# Recognition of an Hpt domain-containing protein by a nanobody

The target was an Hpt domain-containing protein from Eubacteriales, possibly represented here by a single domain. Its site was a largely helical surface, rich in acidic residues, with a few leucines and adjoining loops.

Target sequence: MDKEVFLALLEDSGVNISQALGRFMGNEALFLSFIGKLPEKLQFEPILQALEQEDEEEFYMRVHGLKGMAGNLSIESIHDCAQAILVEFRASKFQNKKKLLSLVEEARRESESLSDLIQQYQKEEKA

Starting nanobody: QVQLQESGGGLVQPGGSLRLSCAASGFDIGKRTMNWVRQAPGEGREWVSSIEAIGGRTYYADSVKGRFTIARDNVKNTLYLLMDSLKSDDTAVYYCARLRGLGGASLGKAVSWGQGTQVTVSS

Predicted complex (target, then binder):
């Protein structure tokens, strides 16, 4: 797919493109380089394992890291999902695991959608 | 100018079926991710389903998975929601929408909404 289409679809996935480019001082290529590494970094298995094991420190560390990474790249959809998980976790820890799991699965769906888009763009660029 | 017009709502008995339509103008629905969102009386908005532009991958809220199907017709520039096995809990105003993301956390950042169509499931 062409780059203008890719950027439009990043917006549909919740990336604030104008804010991101501002943070990268207009360096679109640098921004896209960081975006290109996201599929490797958007791994949810450690979060799900920490939830299953009720490991408070690991769960918090992983979700907080997700929020920070998303915020740095202006991925508002994933940032807001991670924030919602943290709000629930601070309120109840693992007392409401069903709700926490639902929120984590929402973040995972957003991340998988975004990763697939990035990987599709990369595959067509390399071909 | 972007416009979204929902239709096809109505009163239906539990177990019944409806097909909602959303006619779009001012943009090509085949080139954007499209969403269905619903709002029951006195409740917040709930994301229902999405269809992606590339590859046409579909996503569903757990509450509707297996019962609802999102589809589109790019020639008619129309989005559909096929609803089967309707329950009283499905009673809501249904909106088609362009969002920034998919899922409940993205509802506060909608790009555009239709006016909605009422679905009422009552015996």
């Amino acid at each position: 797919m062409d780059k203008e289409v890719f950027l439009a679809l990043l917006e549909d996935s919740g990336v604030n493109i104008s804010q991101a480019l501002g943070r990268f001082m207009g360096n679109e290529a640098l921004f896209l380089s960081f975006i290109g590494k996201l599929p490797e970094k958007l791994q949810f298995e450690p979060i799900l394992q920490a939830l299953e094991q009720e490991d408070e420190e690991e769960f918090y560390m992983r979700v907080h890291g997700l929020k920070g990474m998303a915020g740095n790249l202006s991925i508002e959809s994933i940032h807001d999902c991670a924030q919602a998980i943290l709000v629930e976790f601070r309120a109840s820890k693992f007392q409401n695991k069903k709700k926490l799991l639902s929120l984590v699965e929402e973040a995972r769906r957003e991340s998988e959608s975004l990763s697939d888009l990035i990987q599709q763009y990369q595959k067509e660029e390399k071909a | 100018q972007v416009q979204l017009q929902e239709s096809g709502g109505g009163l239906v008995q539990p177990g019944g079926s409806l097909r909602l339509s959303c006619a779009a103008s001012g943009f090509d629905i085949g080139k954007r991710t499209m969403n269905w969102v619903r709002q029951a009386p006195g409740e917040g908005r709930e994301w229902v389903s999405s269809i992606e532009a590339i590859g046409g991958r579909t996503y569903y809220a757990d509450s509707v998975k297996g019962r609802f199907t999102i589809a589109r017709d790019n020639v008619k520039n129309t989005l559909y929601l096929l609803m089967d096995s309707l329950k009283s809990d499905d009673t809501a105003v249904y909106y088609c929408a362009r969002l920034r993301g998919l899922g409940g956390a993205s509802l506060g950042k909608a790009v555009s909404w239709g006016q909605g169509t009422q679905v009422t499931v009552s015996s």

Nothing here was measured in a laboratory: structures and binding outcomes alike were computed. Residues were numbered sequentially along each chain, and each mutant was compared with the parent sequence, the best design up to that point.

## 1. I54L

Binder Ile54, in CDR2, rested against target Met1, Leu9 and Gln120. With I54L introduced, predicted affinity held steady, and the parent sequence was retained. Leucine kept those neighbours and added target Leu117, suggesting that either aliphatic shape suited this largely nonpolar patch.

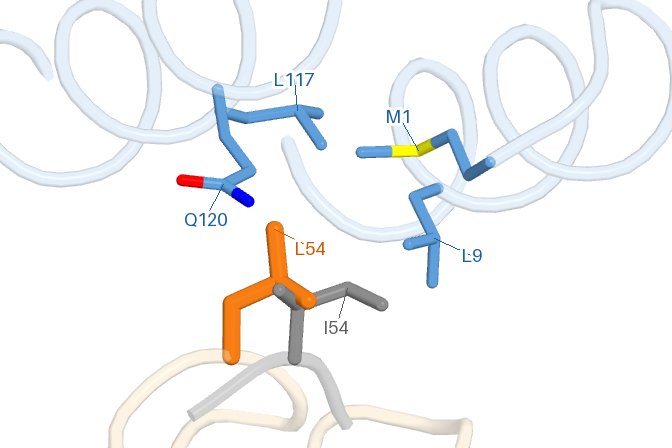
I54L is shown with target Met1, Leu9, Leu117 and Gln120 (old side chain gray, new side chain orange, target residues blue). Each close-up shows one of several predicted models, with close polar atoms joined by dashes; a bond that most other predictions lack is treated as absent in the text.

## 2. G101L

Binder Gly101, in CDR3, shared a backbone-to-backbone hydrogen bond with target Asp12. Predicted affinity for the G101L mutant went down sharply, and glycine stayed. The mutant could not be placed reliably on the target, perhaps because such closely approaching backbones left no room for leucine.

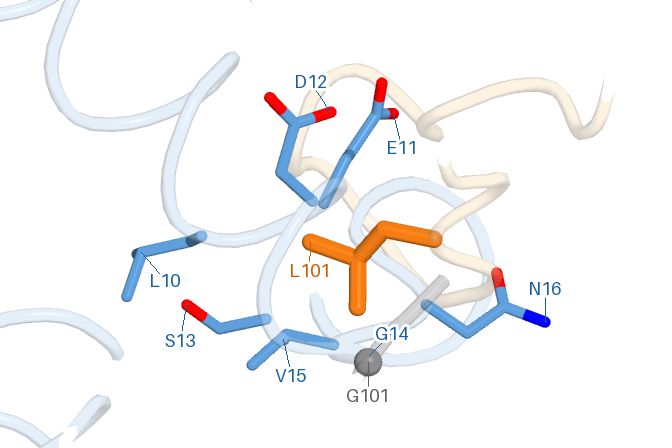
G101L is overlaid on the parent complex beside target residues Leu10 through Asn16.

## 3. L102I

Binder Leu102, in CDR3, lay against target Glu110 and hydrogen-bonded to it through the backbone. What L102I did, in essence, was leave modelled binding as it was, so it was not adopted. Isoleucine preserved both interactions and also touched target Arg109. The backbone bond was apparently indifferent to where the side chain branched.

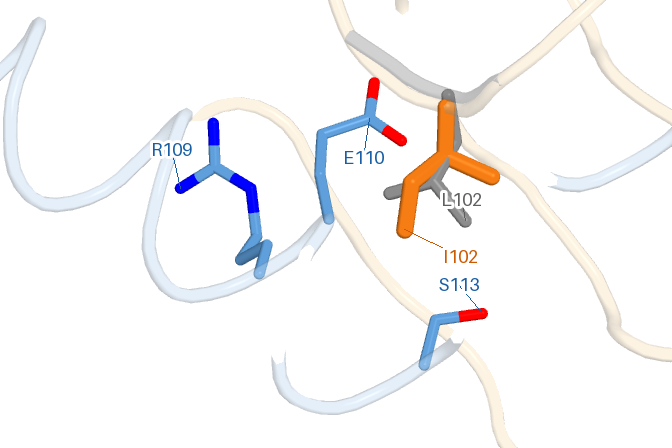
L102I is shown with target Arg109, Glu110 and Ser113.

## 4. G104H

The backbone of binder Gly104, in CDR3, hydrogen-bonded to target Glu106. If G104H was made, binding was expected to be comparable, and the parent sequence stood. Histidine kept the same bond, and its ring seemed to contribute little.

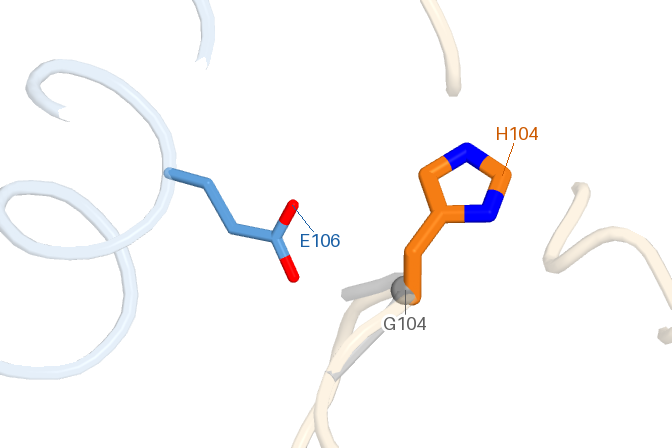
G104H is shown beside target Glu106.

## 5. R32N

Binder Arg32, in CDR1, formed a salt bridge with target Asp12. The R32N mutant was classed as neutral for predicted affinity and was not kept. Asparagine only grazed Asp12, but binder Thr33 gained a hydrogen bond to that residue, possibly offsetting the lost charge pair.

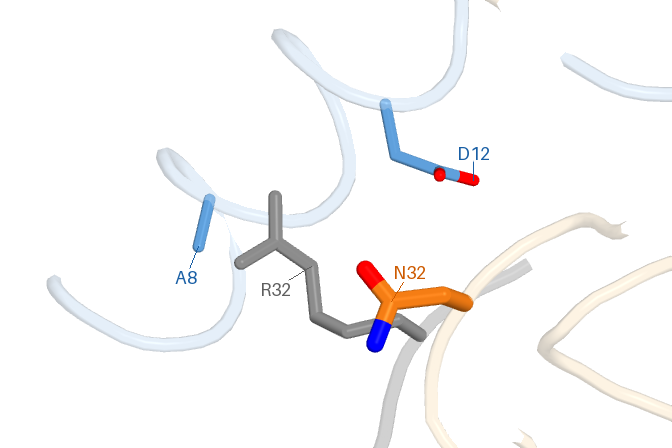
R32N is shown with target Ala8 and Asp12.

## 6. G101H

G101H placed an imidazole at binder Gly101, the backbone partner of target Asp12. On the computed evidence, it was a large loss for binding, and it was discarded. No dependable bound arrangement emerged; as with leucine, crowding was a plausible cause.

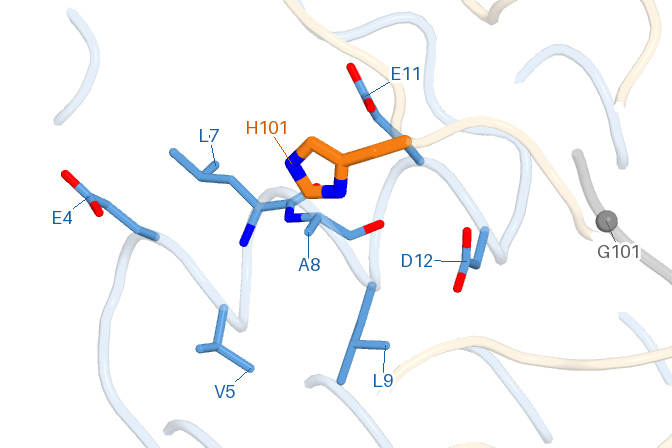
G101H is overlaid on the parent complex near target Glu4, Val5, Leu7, Ala8, Leu9, Glu11 and Asp12.

## 7. E52P

Binder Glu52, in CDR2, hydrogen-bonded to target Ser113. With E52P introduced, predicted affinity rose, and the mutant became the parent sequence. Proline scarcely reached Ser113, but binder Ile54 now met target Leu117, and binder Arg57 lay against target Glu112 in a new salt bridge. Removing a negative charge near an acidic surface may have helped, as may stiffening the loop.

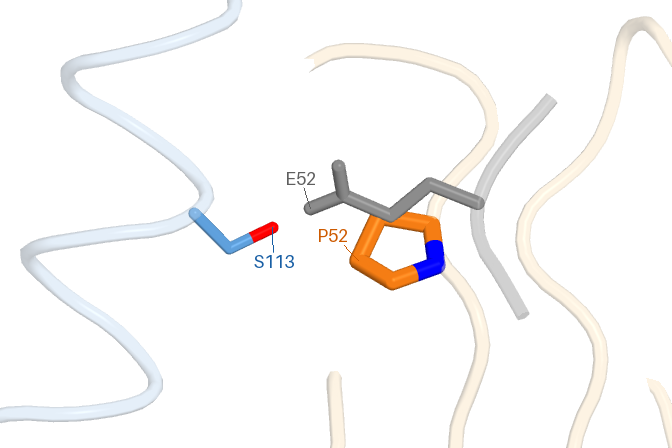
E52P is shown beside target Ser113.

## 8. G104K

G104K added a positive side chain at binder Gly104, whose backbone bonded to target Glu106. Predicted affinity went down, and the substitution was dropped. The backbone bond survived, but lysine formed no salt bridge, and binder Ile54 lost contact with target Leu9. That change in another loop hinted at a shift in how the nanobody sat.

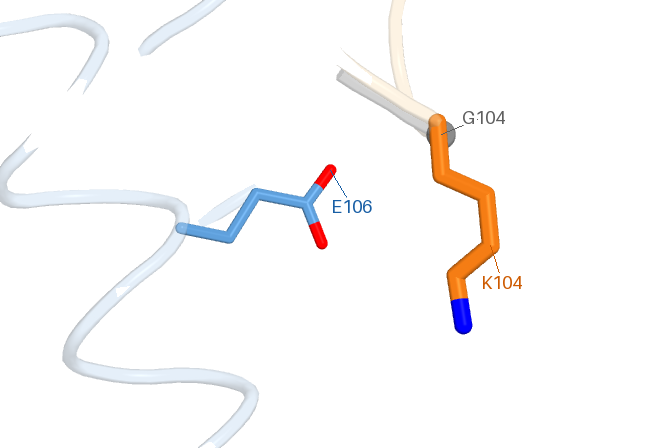
G104K is shown beside target Glu106.

## 9. K109R

Binder Lys109, in CDR3, made salt bridges with target Glu76 and Asp80. What K109R did was boost modelled binding, and it was carried forward alongside E52P. The arginine kept the Asp80 bridge and settled against target Glu76 and Ser77, while binder Arg100 took up a bridge to Glu76. At target Asp12, binder Arg32 lost its salt bridge and Thr33 gained a hydrogen bond. The broader guanidinium group may have let CDR3 engage the acidic patch more fully.

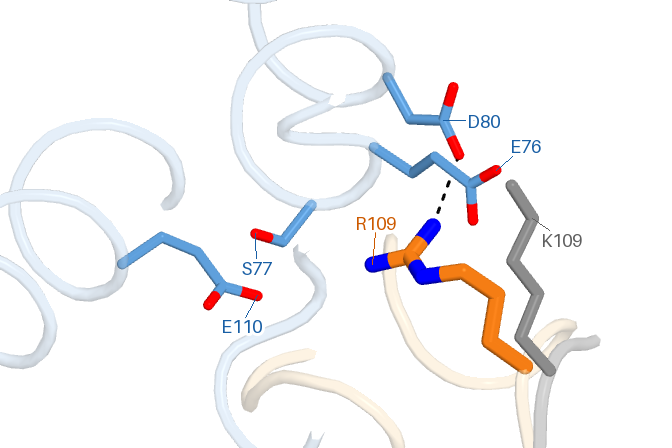
K109R is shown with target Glu76, Ser77, Asp80 and Glu110.

## 10. G104Q

In this parent sequence, binder Gly104 only brushed target Glu106. If G104Q was made, binding was expected to be better, and the substitution joined the parent sequence. The backbone hydrogen bond to Glu106 returned, although binder Ala105 lost contact with target Cys81. Glutamine may have favored a suitable loop shape, but histidine and lysine had made that bond without benefit, so the contacts did not fully explain the gain.

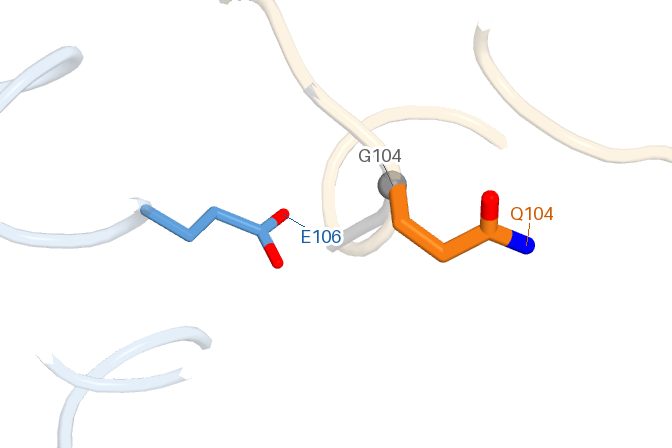
G104Q is shown beside target Glu106.

## 11. Q104K

Q104K exchanged amide for amine at binder Gln104, whose backbone held target Glu106. The mutant was classed as lowering predicted affinity, so glutamine remained. Lysine touched Glu106 without the hydrogen bond, and binder Ala105 also lost its backbone bond to that residue. Despite its complementary charge, lysine again appeared to disturb other contacts.

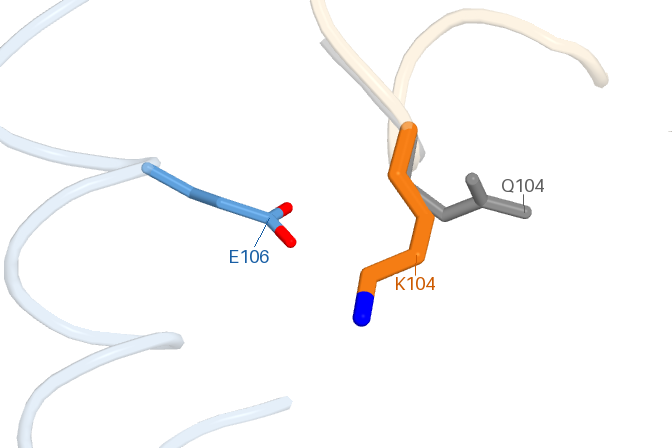
Q104K is shown beside target Glu106.

## 12. G101T

G101T put a small, branched side chain on binder Gly101, still paired with the backbone of target Asp12. Judged by the prediction, it was a severe loss for binding and was rejected. The mutant's position on the target was uncertain, so its contacts could not be read. Branching next to the backbone probably obstructed a close approach.

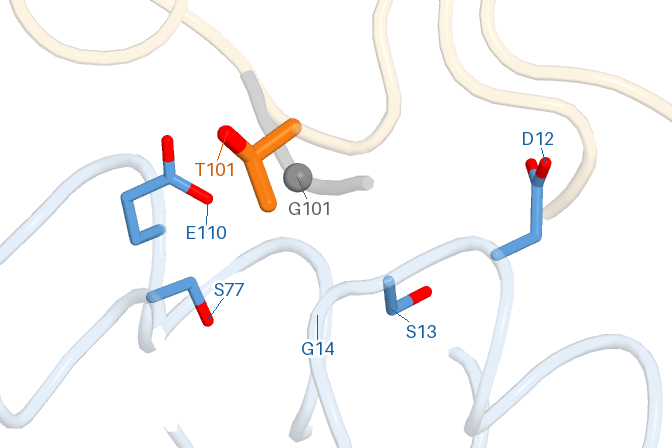
G101T is overlaid on the parent complex with target Asp12, Ser13, Gly14, Ser77 and Glu110.

## 13. R57H

Binder Arg57, in CDR2, lay against target Glu112 and Asp116 and formed salt bridges with both. With R57H introduced, computed affinity was about the same, and arginine was retained. Histidine still touched Glu112 and hydrogen-bonded to Asp116, suggesting that a polar partner could stand in for a full charge here.

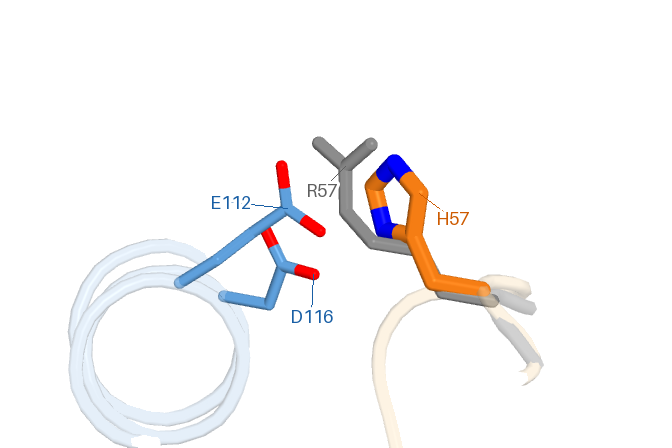
R57H is shown with target Glu112 and Asp116.

## 14. G103Y

Binder Gly103, in CDR3, made only glancing contact with target Glu106. Predicted affinity for the G103Y mutant fell steeply, leaving the parent sequence unchanged. Tyrosine spread across target Glu106, Arg109 and Glu110, but binder Trp47, in the framework, parted from target Arg109, and binder Tyr59, in CDR2, from target Glu112. At target Asp12, binder Arg32 regained its salt bridge while Thr33 lost a hydrogen bond. The ring may have won its local contacts by wedging neighbouring surfaces apart.

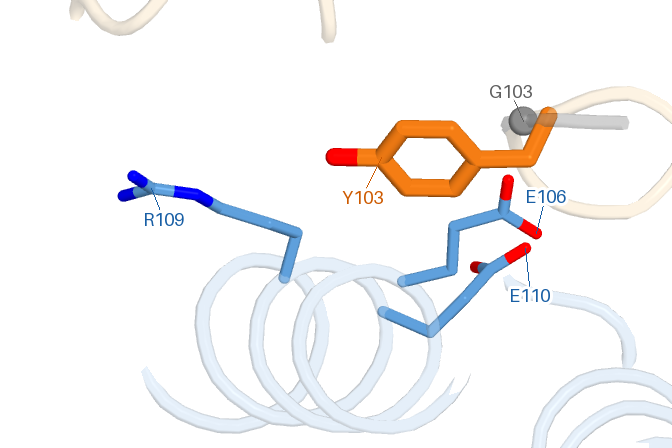
G103Y is shown with target Glu106, Arg109 and Glu110.

## 15. G101S

G101S added just a hydroxymethyl group where binder Gly101 met the backbone of target Asp12. Its effect was to reduce modelled binding, though less than the other substitutions at this position, and glycine was kept. Serine preserved the Asp12 bond, touched target Ser13, and hydrogen-bonded to the Ser13 backbone and target Glu110. Binder Leu102, however, lost its backbone bond to Glu110. Even a small side chain seemed to fit only at a neighbour's expense.

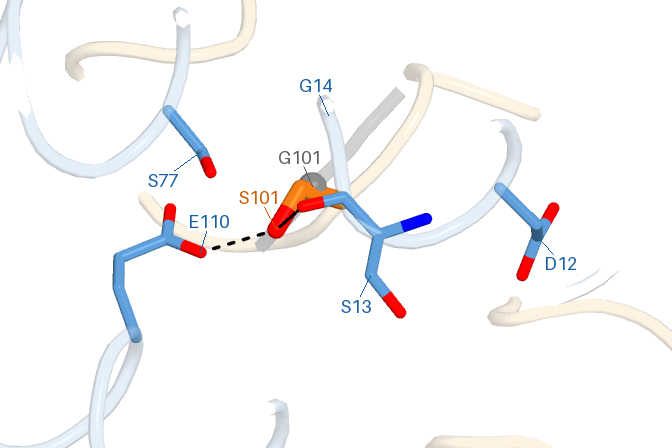
G101S is shown with target Asp12, Ser13, Gly14, Ser77 and Glu110.

## The final design and the target's preferences

The best design combined E52P, K109R and G104Q. Its predicted binding was far better than that of the starting nanobody, and its interface was modelled with confidence.

Final sequence: QVQLQESGGGLVQPGGSLRLSCAASGFDIGKRTMNWVRQAPGEGREWVSSIPAIGGRTYYADSVKGRFTIARDNVKNTLYLLMDSLKSDDTAVYYCARLRGLGQASLGRAVSWGQGTQVTVSS

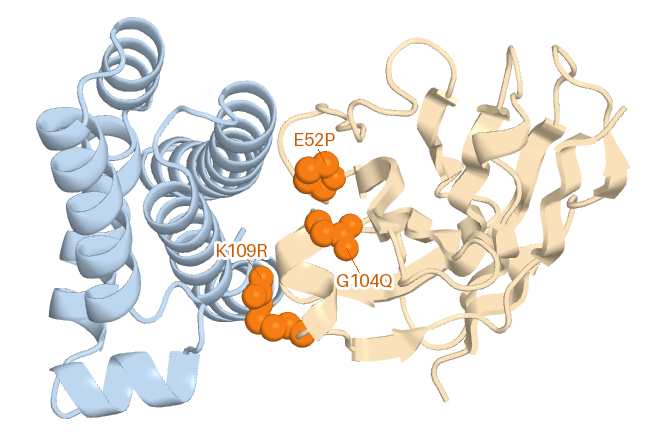
The final complex is shown with the target pale blue, the binder pale orange and the substituted side chains as orange spheres.

The predictions favored a CDR3 that met the target largely through its backbone: binder Gly101 bonded to target Asp12, Leu102 to target Glu110, and Gln104 and Ala105 to target Glu106. The binder's Ser106 added a hydrogen bond to Glu110, and its Thr33 held Asp12 from CDR1. Glycine was preferred at binder positions 101 and 103, leucine or isoleucine at 102, and glutamine at 104.

Around this core, they favored binder arginines at 100 and 109, facing target Glu76 and Asp80, and arginine or histidine at 57, facing target Glu112 and Asp116. An aliphatic residue at binder position 54 suited target Leu9 and Leu117, the binder's aromatic Trp47 and Tyr59 lay against target Arg109, and proline outperformed glutamate at binder position 52.

They disfavored every side chain tried at binder position 101, tyrosine at 103 and lysine at 104. On this acidic surface, neither extra contacts nor extra positive charge was enough to ensure higher predicted affinity.